# Mutating a minibinder against a Siphonobacter viral A-type inclusion protein

The target was a Siphonobacter protein annotated as a viral A-type inclusion protein, possibly just one domain of it.

Target sequence: MKTGCLPLLFIAALTACQNPPKEDLTKFQKEVEGMHDKIMGPYMQIADLQEEIRQQIAKDTTQRAQGDSLIEALGKAEKGMDEWMGSYNGDTLLDLSPEKGKAYLEAEKAKVTAVEQQTSSSVAAAKAFLKK

Starting binder, 94 residues: MSAYEIFKEAGKFLDKRERDELAKAIFEKEFEEKGSAKKVIDLFIELAERFKGNSNLFNGVFLGFKQYMEELKEENPEAGEELERLAREYRKSL

Structure prediction before any mutation:
Amino acid sequence: MKTGCLPLLFIAALTACQNPPKEDLTKFQKEVEGMHDKIMGPYMQIADLQEEIRQQIAKDTTQRAQGDSLIEALGKAEKGMDEWMGSYNGDTLLDLSPEKGKAYLEAEKAKVTAVEQQTSSSVAAAKAFLKK
Amino acid sequence: MSAYEIFKEAGKFLDKRERDELAKAIFEKEFEEKGSAKKVIDLFIELAERFKGNSNLFNGVFLGFKQYMEELKEENPEAGEELERLAREYRKSL
Repeated sequence: MKTGCLPLLFIAALTACQNPPKEDLTKFQKEVEGMHDKIMGPYMQIADLQEEIRQQIAKDTTQRAQGDSLIEALGKAEKGMDEWMGSYNGDTLLDLSPEKGKAYLEAEKAKVTAVEQQTSSSVAAAKAFLKK
Repeated sequence: MSAYEIFKEAGKFLDKRERDELAKAIFEKEFEEKGSAKKVIDLFIELAERFKGNSNLFNGVFLGFKQYMEELKEENPEAGEELERLAREYRKSL
């Protein structure tokens, strides 16, 4: 990296960083990370639900197509949460302007909201199938 | 230097993928040294509990543990299945 370019970029970035949004981004970050905590409970049930479904359809093969579909849906939810946990980095905000930090959190909130919906719906369907 | 101190200090400077890889290596080392799935799960529980409230470090520990468990199941099925059983027991206790 060229030393001469960095000082100018840092000065411009500091001038562009306005006071007002810092508290909003901290609150927004906690909201996004709180969604992670909300998902963890149902997410942790996925592997056990998949195994219970496998055992049930092994004993009643008329349910196999439905059970396989539920196992697949649970697997997609698990993969989605694993991918989001692997990519999300709240420390990234320390290196971003307020505008880019807000955009990052909006994108991450959209991703984790989709994971939450996928997790909750697949877990609920699995439990209904298992009559829990 | 404990596994907790290693991960806490190095994790400050690692990206998410690097944190996952470090956590996986920590669990691998624990199994290599102790020869026990029980010791591995105990270490996981310690790290997961201590990193509550720090989502970046917690996620690294969690994902690194999952990756290690999958690897152990392939390389040493008996130990890997035991670790999976212990992980299931831990999940049910929550």

The target site was mostly helical. It combined nonpolar and aromatic residues (H36, M40, Y43, M44, W84, M85), acidic residues (E33, D48, E78, D82) and a stretch from G86 to D91 containing a short loop. The binder met it mainly through helix 4, assisted by helices 2 and 5. Every structure and binding outcome here was computed, not measured.

## 1. L63V

The binder was changed by L63V in helix 4, where leucine had rested against target D82 and M85. What followed for predicted binding was impairment. The mutant could not be placed reliably on the target, so its contacts offered no explanation. L63 stayed.

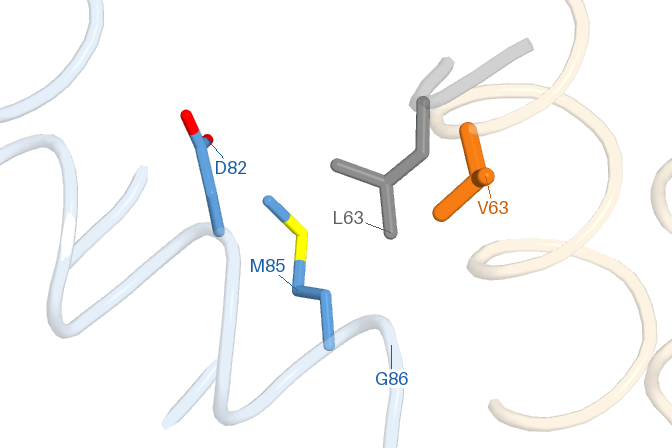
L63V near target D82, M85 and G86, with the old side chain gray, the new one orange and target residues blue. Only one of the repeated predictions is pictured each time, with dashes for its possible hydrogen bonds; the text follows the consensus of the predictions, so the two can differ.

## 2. K16P

K16P replaced a helix 2 lysine that lay against target G86 and N89. Predicted affinity improved greatly over the starting design. Proline contacted target S87 and N89, and its compact, rigid ring may have fitted this stretch better than a flexible lysine. K16P was carried forward.

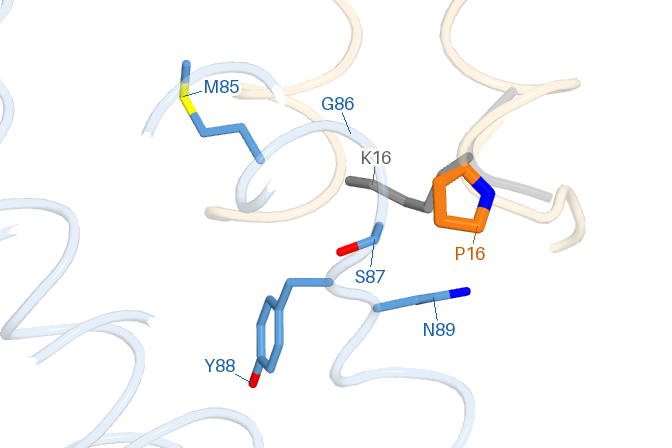
K16P beside the target stretch from M85 to N89.

## 3. L94V

L94V shortened the binder's last residue, which touched target M44. With it applied, binding was predicted to be maintained. Valine still reached M44, suggesting that either nonpolar side chain sufficed. L94 was kept.

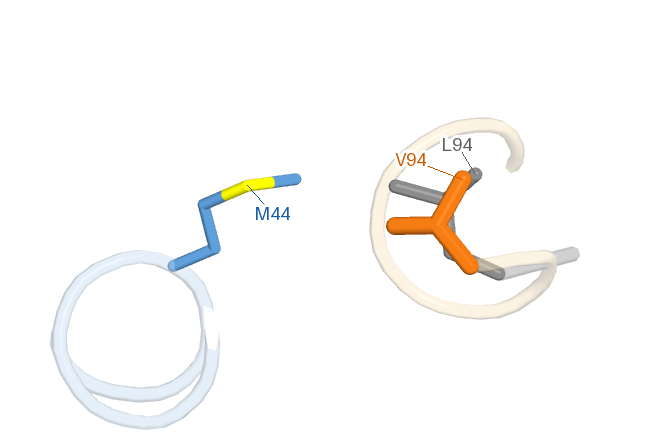
L94V beside target M44.

## 4. K12E

The binder was changed by K12E in helix 1, where lysine had only grazed target D91. Modelled binding weakened. Glutamate made no lasting target contact, and repulsion from D91 was a possible cause. The mutation was dropped.

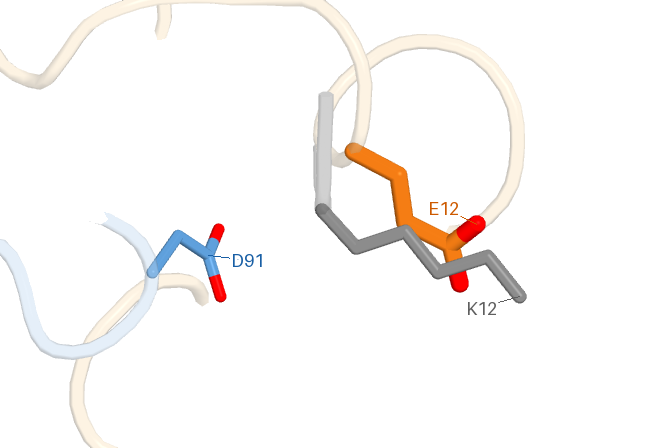
K12E near target D91.

## 5. N59V

N59V replaced a helix 4 asparagine that hydrogen-bonded to target H36 and leaned on M85. Predicted affinity fell sharply versus the best design so far. Valine touched both residues, but binder S55 and F58 lost contact with target E33 and H36, respectively, and binder N56 lost its hydrogen bond to target D91. Valine branches close to the backbone, which may have unsettled this part of the helix. N59 stayed.

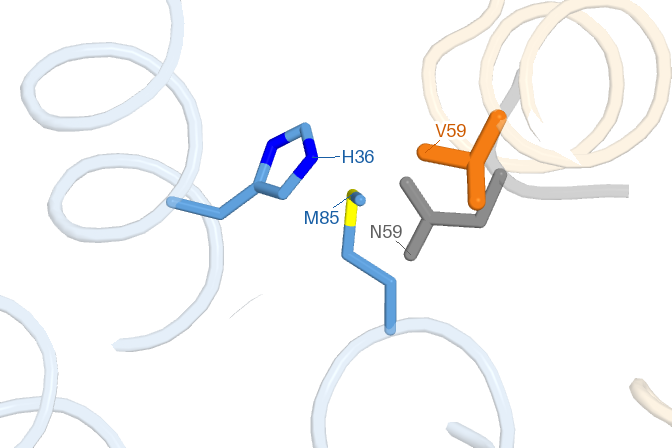
N59V with target H36 and M85.

## 6. S55L

S55L enlarged a helix 4 serine that touched target E33. With it applied, computed binding was enhanced. Leucine kept that contact and also reached target H36 and Y88, probably burying more surface against their rings. S55L joined K16P in the best design so far.

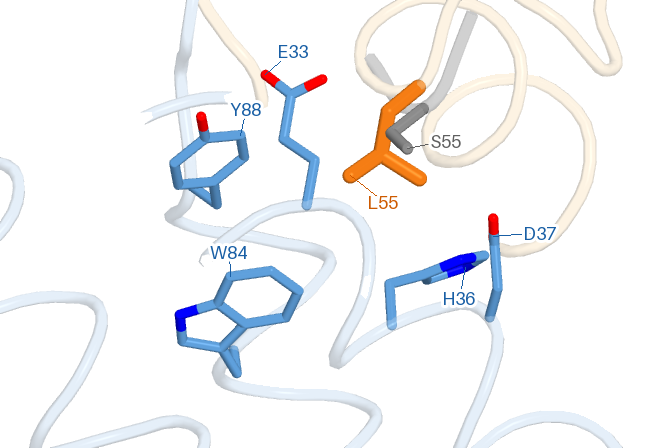
S55L among target E33, H36, W84 and Y88.

## 7. R19L

The binder was changed by R19L in helix 2, removing a hydrogen bond to target N89 and a salt bridge with D91. There was no net effect on predicted binding. Leucine had no stable partner, but new hydrogen bonds from binder N56 to target N89 and from binder N59 to the target M85 backbone may have compensated. R19 was kept.

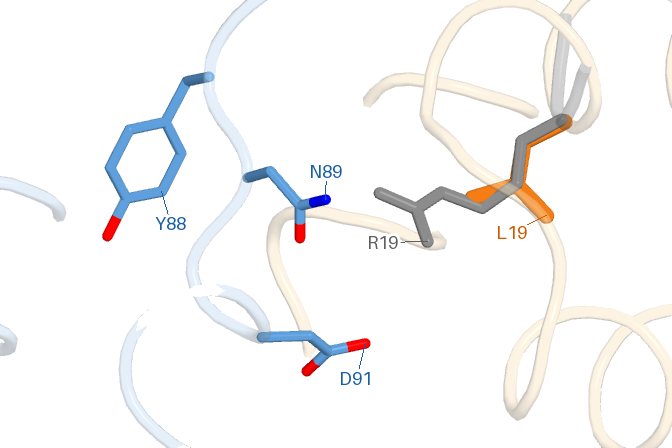
R19L near target Y88, N89 and D91.

## 8. L63Y

L63Y put an aromatic ring in place of the helix 4 leucine lying on target D82 and M85. Predicted affinity dropped far below that of the best design so far. Tyrosine kept both contacts and hydrogen-bonded to D82. However, binder P16 no longer rested on target N89, and binder R19 and N59 lost their hydrogen bonds to target N89 and H36, respectively. The larger ring may have shifted the binder, and the mutant was set aside.

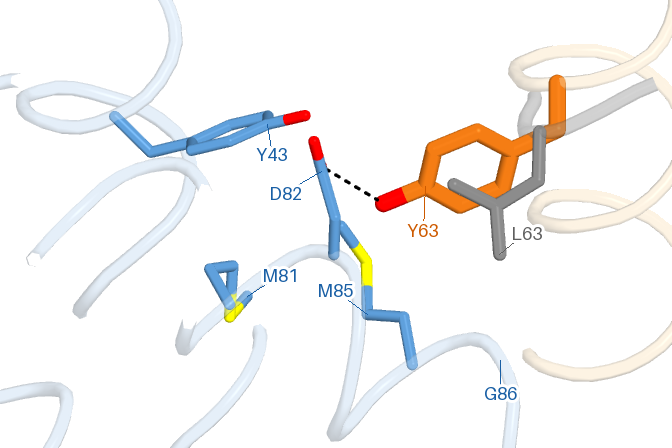
L63Y among target Y43, M81, D82, M85 and G86.

## 9. F62K

F62K replaced a helix 4 phenylalanine nestled among target M40, Y43 and M85. With it applied, binding was predicted to be greatly reduced. Lysine reached only M40. A slim, charged side chain probably could not fill the hydrophobic space that the ring had occupied. F62 stayed.

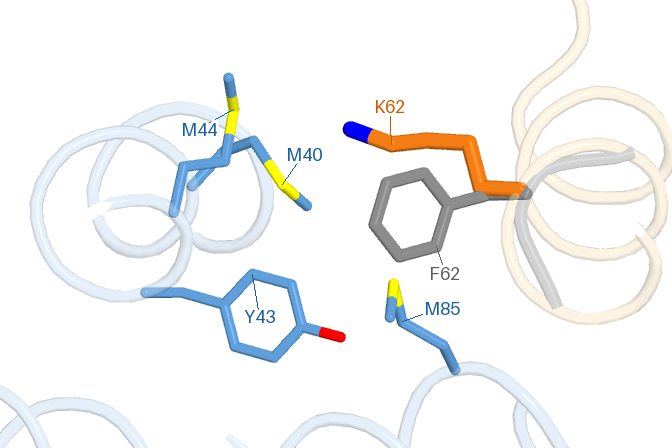
F62K with target M40, Y43, M44 and M85.

## 10. L63K

The binder was changed by L63K, again at the leucine contacting target D82 and M85. What followed was a large impairment of modelled binding. Lysine touched target D82, M85 and G86 and hydrogen-bonded to the D82 backbone, but formed no salt bridge. Partly burying its charge may have outweighed these contacts. L63 was kept, apparently suiting this spot in both shape and hydrophobicity.

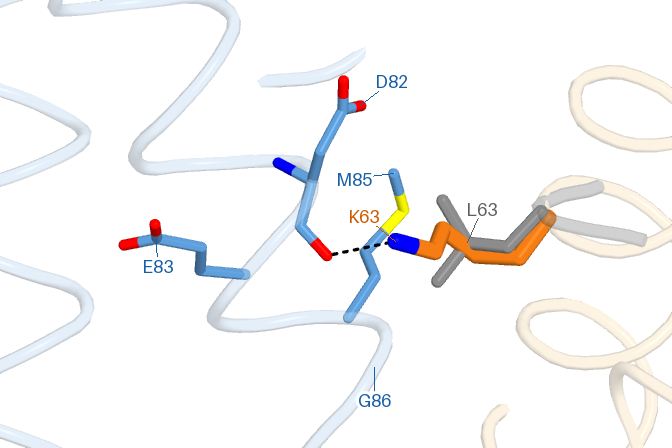
L63K beside target D82, E83, M85 and G86.

## 11. R17F

R17F replaced a helix 2 arginine that just brushed target G86. Predicted affinity remained near that of the best design so far. Phenylalanine made equally marginal contact, suggesting a peripheral position. The mutation was not adopted.

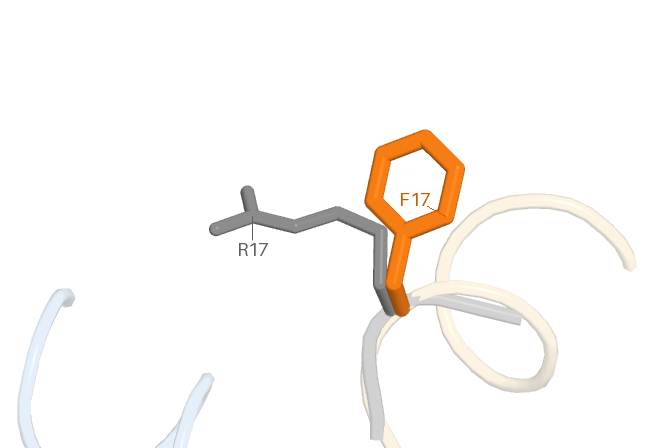
R17F, with no target residue close enough to be drawn.

## 12. N56R

N56R replaced a helix 4 asparagine that touched target N89 and hydrogen-bonded to D91 and the G90 backbone. With it applied, computed binding was reduced. Arginine lay against target D91 and formed a salt bridge, but gave up N89 and G90. It was probably too long to preserve the close fit to the backbone, and was dropped.

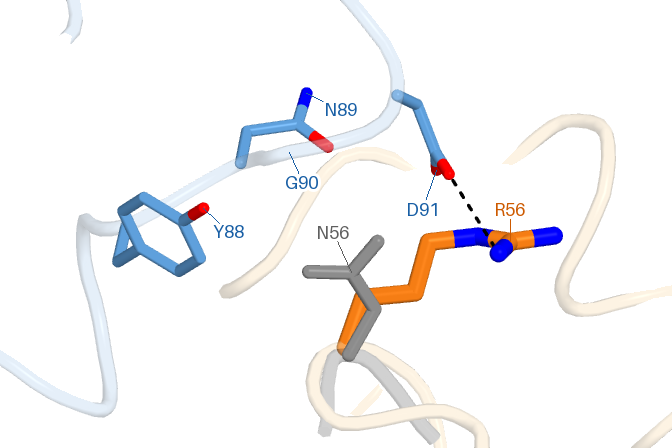
N56R beside target Y88, N89, G90 and D91.

## 13. N59M

The binder was changed by N59M, at the helix 4 asparagine that hydrogen-bonded to target H36 and touched M85. Predicted binding showed little net change. Methionine contacted target H36, M85 and Y88, while binder L55 lost Y88 and binder R19 lost its hydrogen bond to target N89. Gains and losses may have balanced. The result suggested that valine had suffered more from its shape than from the missing H36 hydrogen bond. N59 was kept.

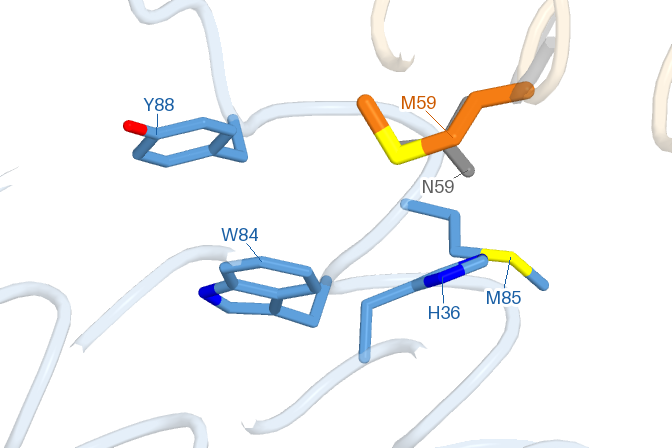
N59M among target H36, W84, M85 and Y88.

## 14. L43K

L43K altered a helix 3 leucine with no persistent target contact. Predicted affinity was retained from the best design so far. Lysine also stayed out of the interface, which likely explained the result. The mutation was not carried forward.

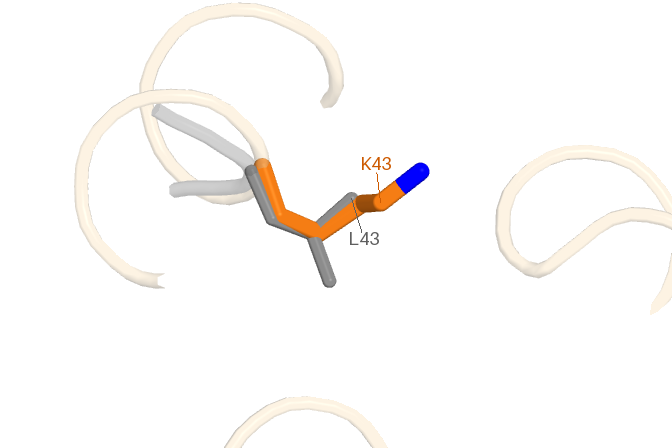
L43K, with no target residue near enough to show.

## 15. N56D

N56D put a negative charge on the helix 4 residue that touched target N89 and hydrogen-bonded to D91 and the G90 backbone. With it applied, binding was predicted to be enhanced. Aspartate lay against target N89 and G90 and hydrogen-bonded to the backbones of G90 and D91. A short carboxylate accepts hydrogen bonds well from backbone amides. That may have outweighed both its closeness to the acidic target E33 and D91 and the loss of binder N59's hydrogen bond to target H36. N56D joined K16P and S55L.

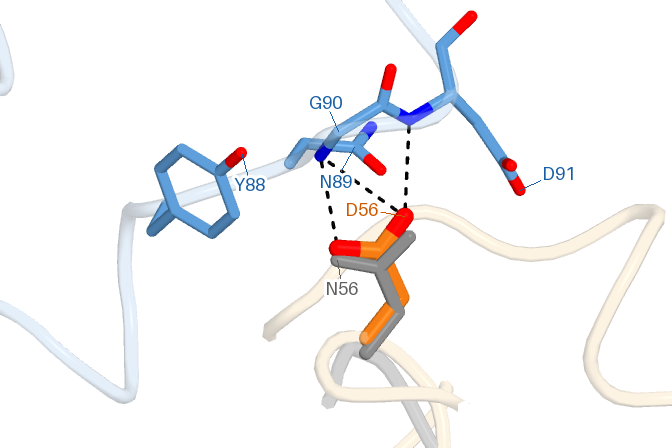
N56D beside target Y88, N89, G90 and D91.

## 16. K12H

The binder was changed by K12H, at the helix 1 lysine that skimmed target D91. No net effect on modelled binding followed. Histidine hydrogen-bonded to D91, but such a bond at the interface edge probably added little. K12 stayed.

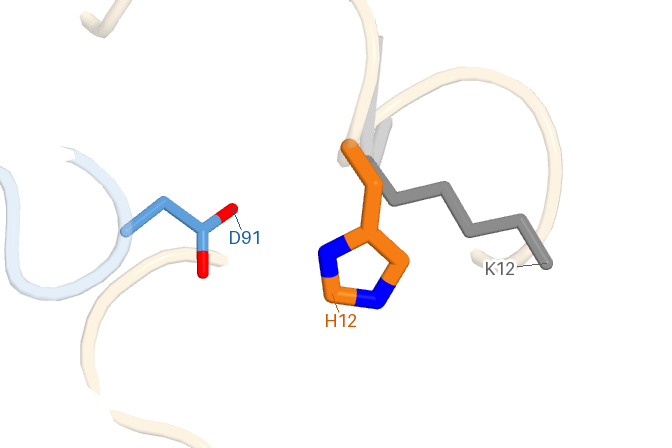
K12H near target D91.

## The best design and what the predictions favored

The best design overall was K16P+S55L+N56D. It was predicted to bind far better than the start, with a confidently modelled interface.

Final sequence: MSAYEIFKEAGKFLDPRERDELAKAIFEKEFEEKGSAKKVIDLFIELAERFKGNLDLFNGVFLGFKQYMEELKEENPEAGEELERLAREYRKSL

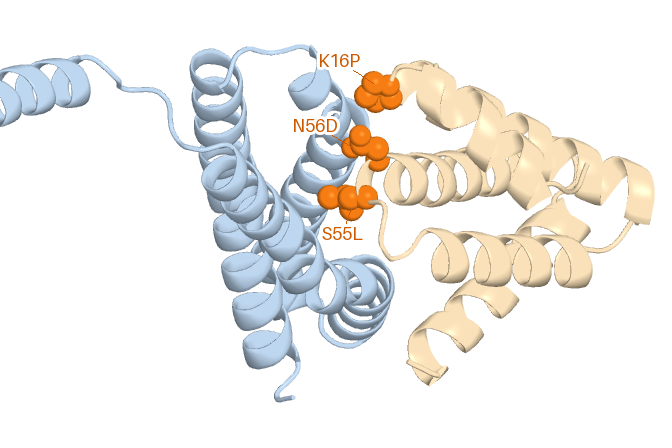
The final complex, with the target pale blue, the binder pale orange and the side chains of K16P+S55L+N56D as orange spheres.

The predictions favored a well-fitted hydrophobic face on binder helix 4: L55 against target E33, H36, W84 and Y88, the F62 ring against target M40, Y43 and M85, and L63 against target D82 and M85. Along target S87 to D91 they favored compact binder residues, with proline at 16 and a backbone-binding aspartate at 56. Binder position 59 accepted asparagine or methionine, and 94 accepted leucine or valine.

Around this core, binder K66 formed salt bridges with target E78 and D82, and binder R88 and R91 with target D48, although no mutation tested their importance. The salt bridge from binder R19 appeared dispensable.

The predictions disfavored lysine at binder position 62, valine, tyrosine or lysine at 63, valine at 59, arginine at 56 and glutamate at 12. A new hydrogen bond or salt bridge did not appear to help when it came at the expense of the surrounding fit.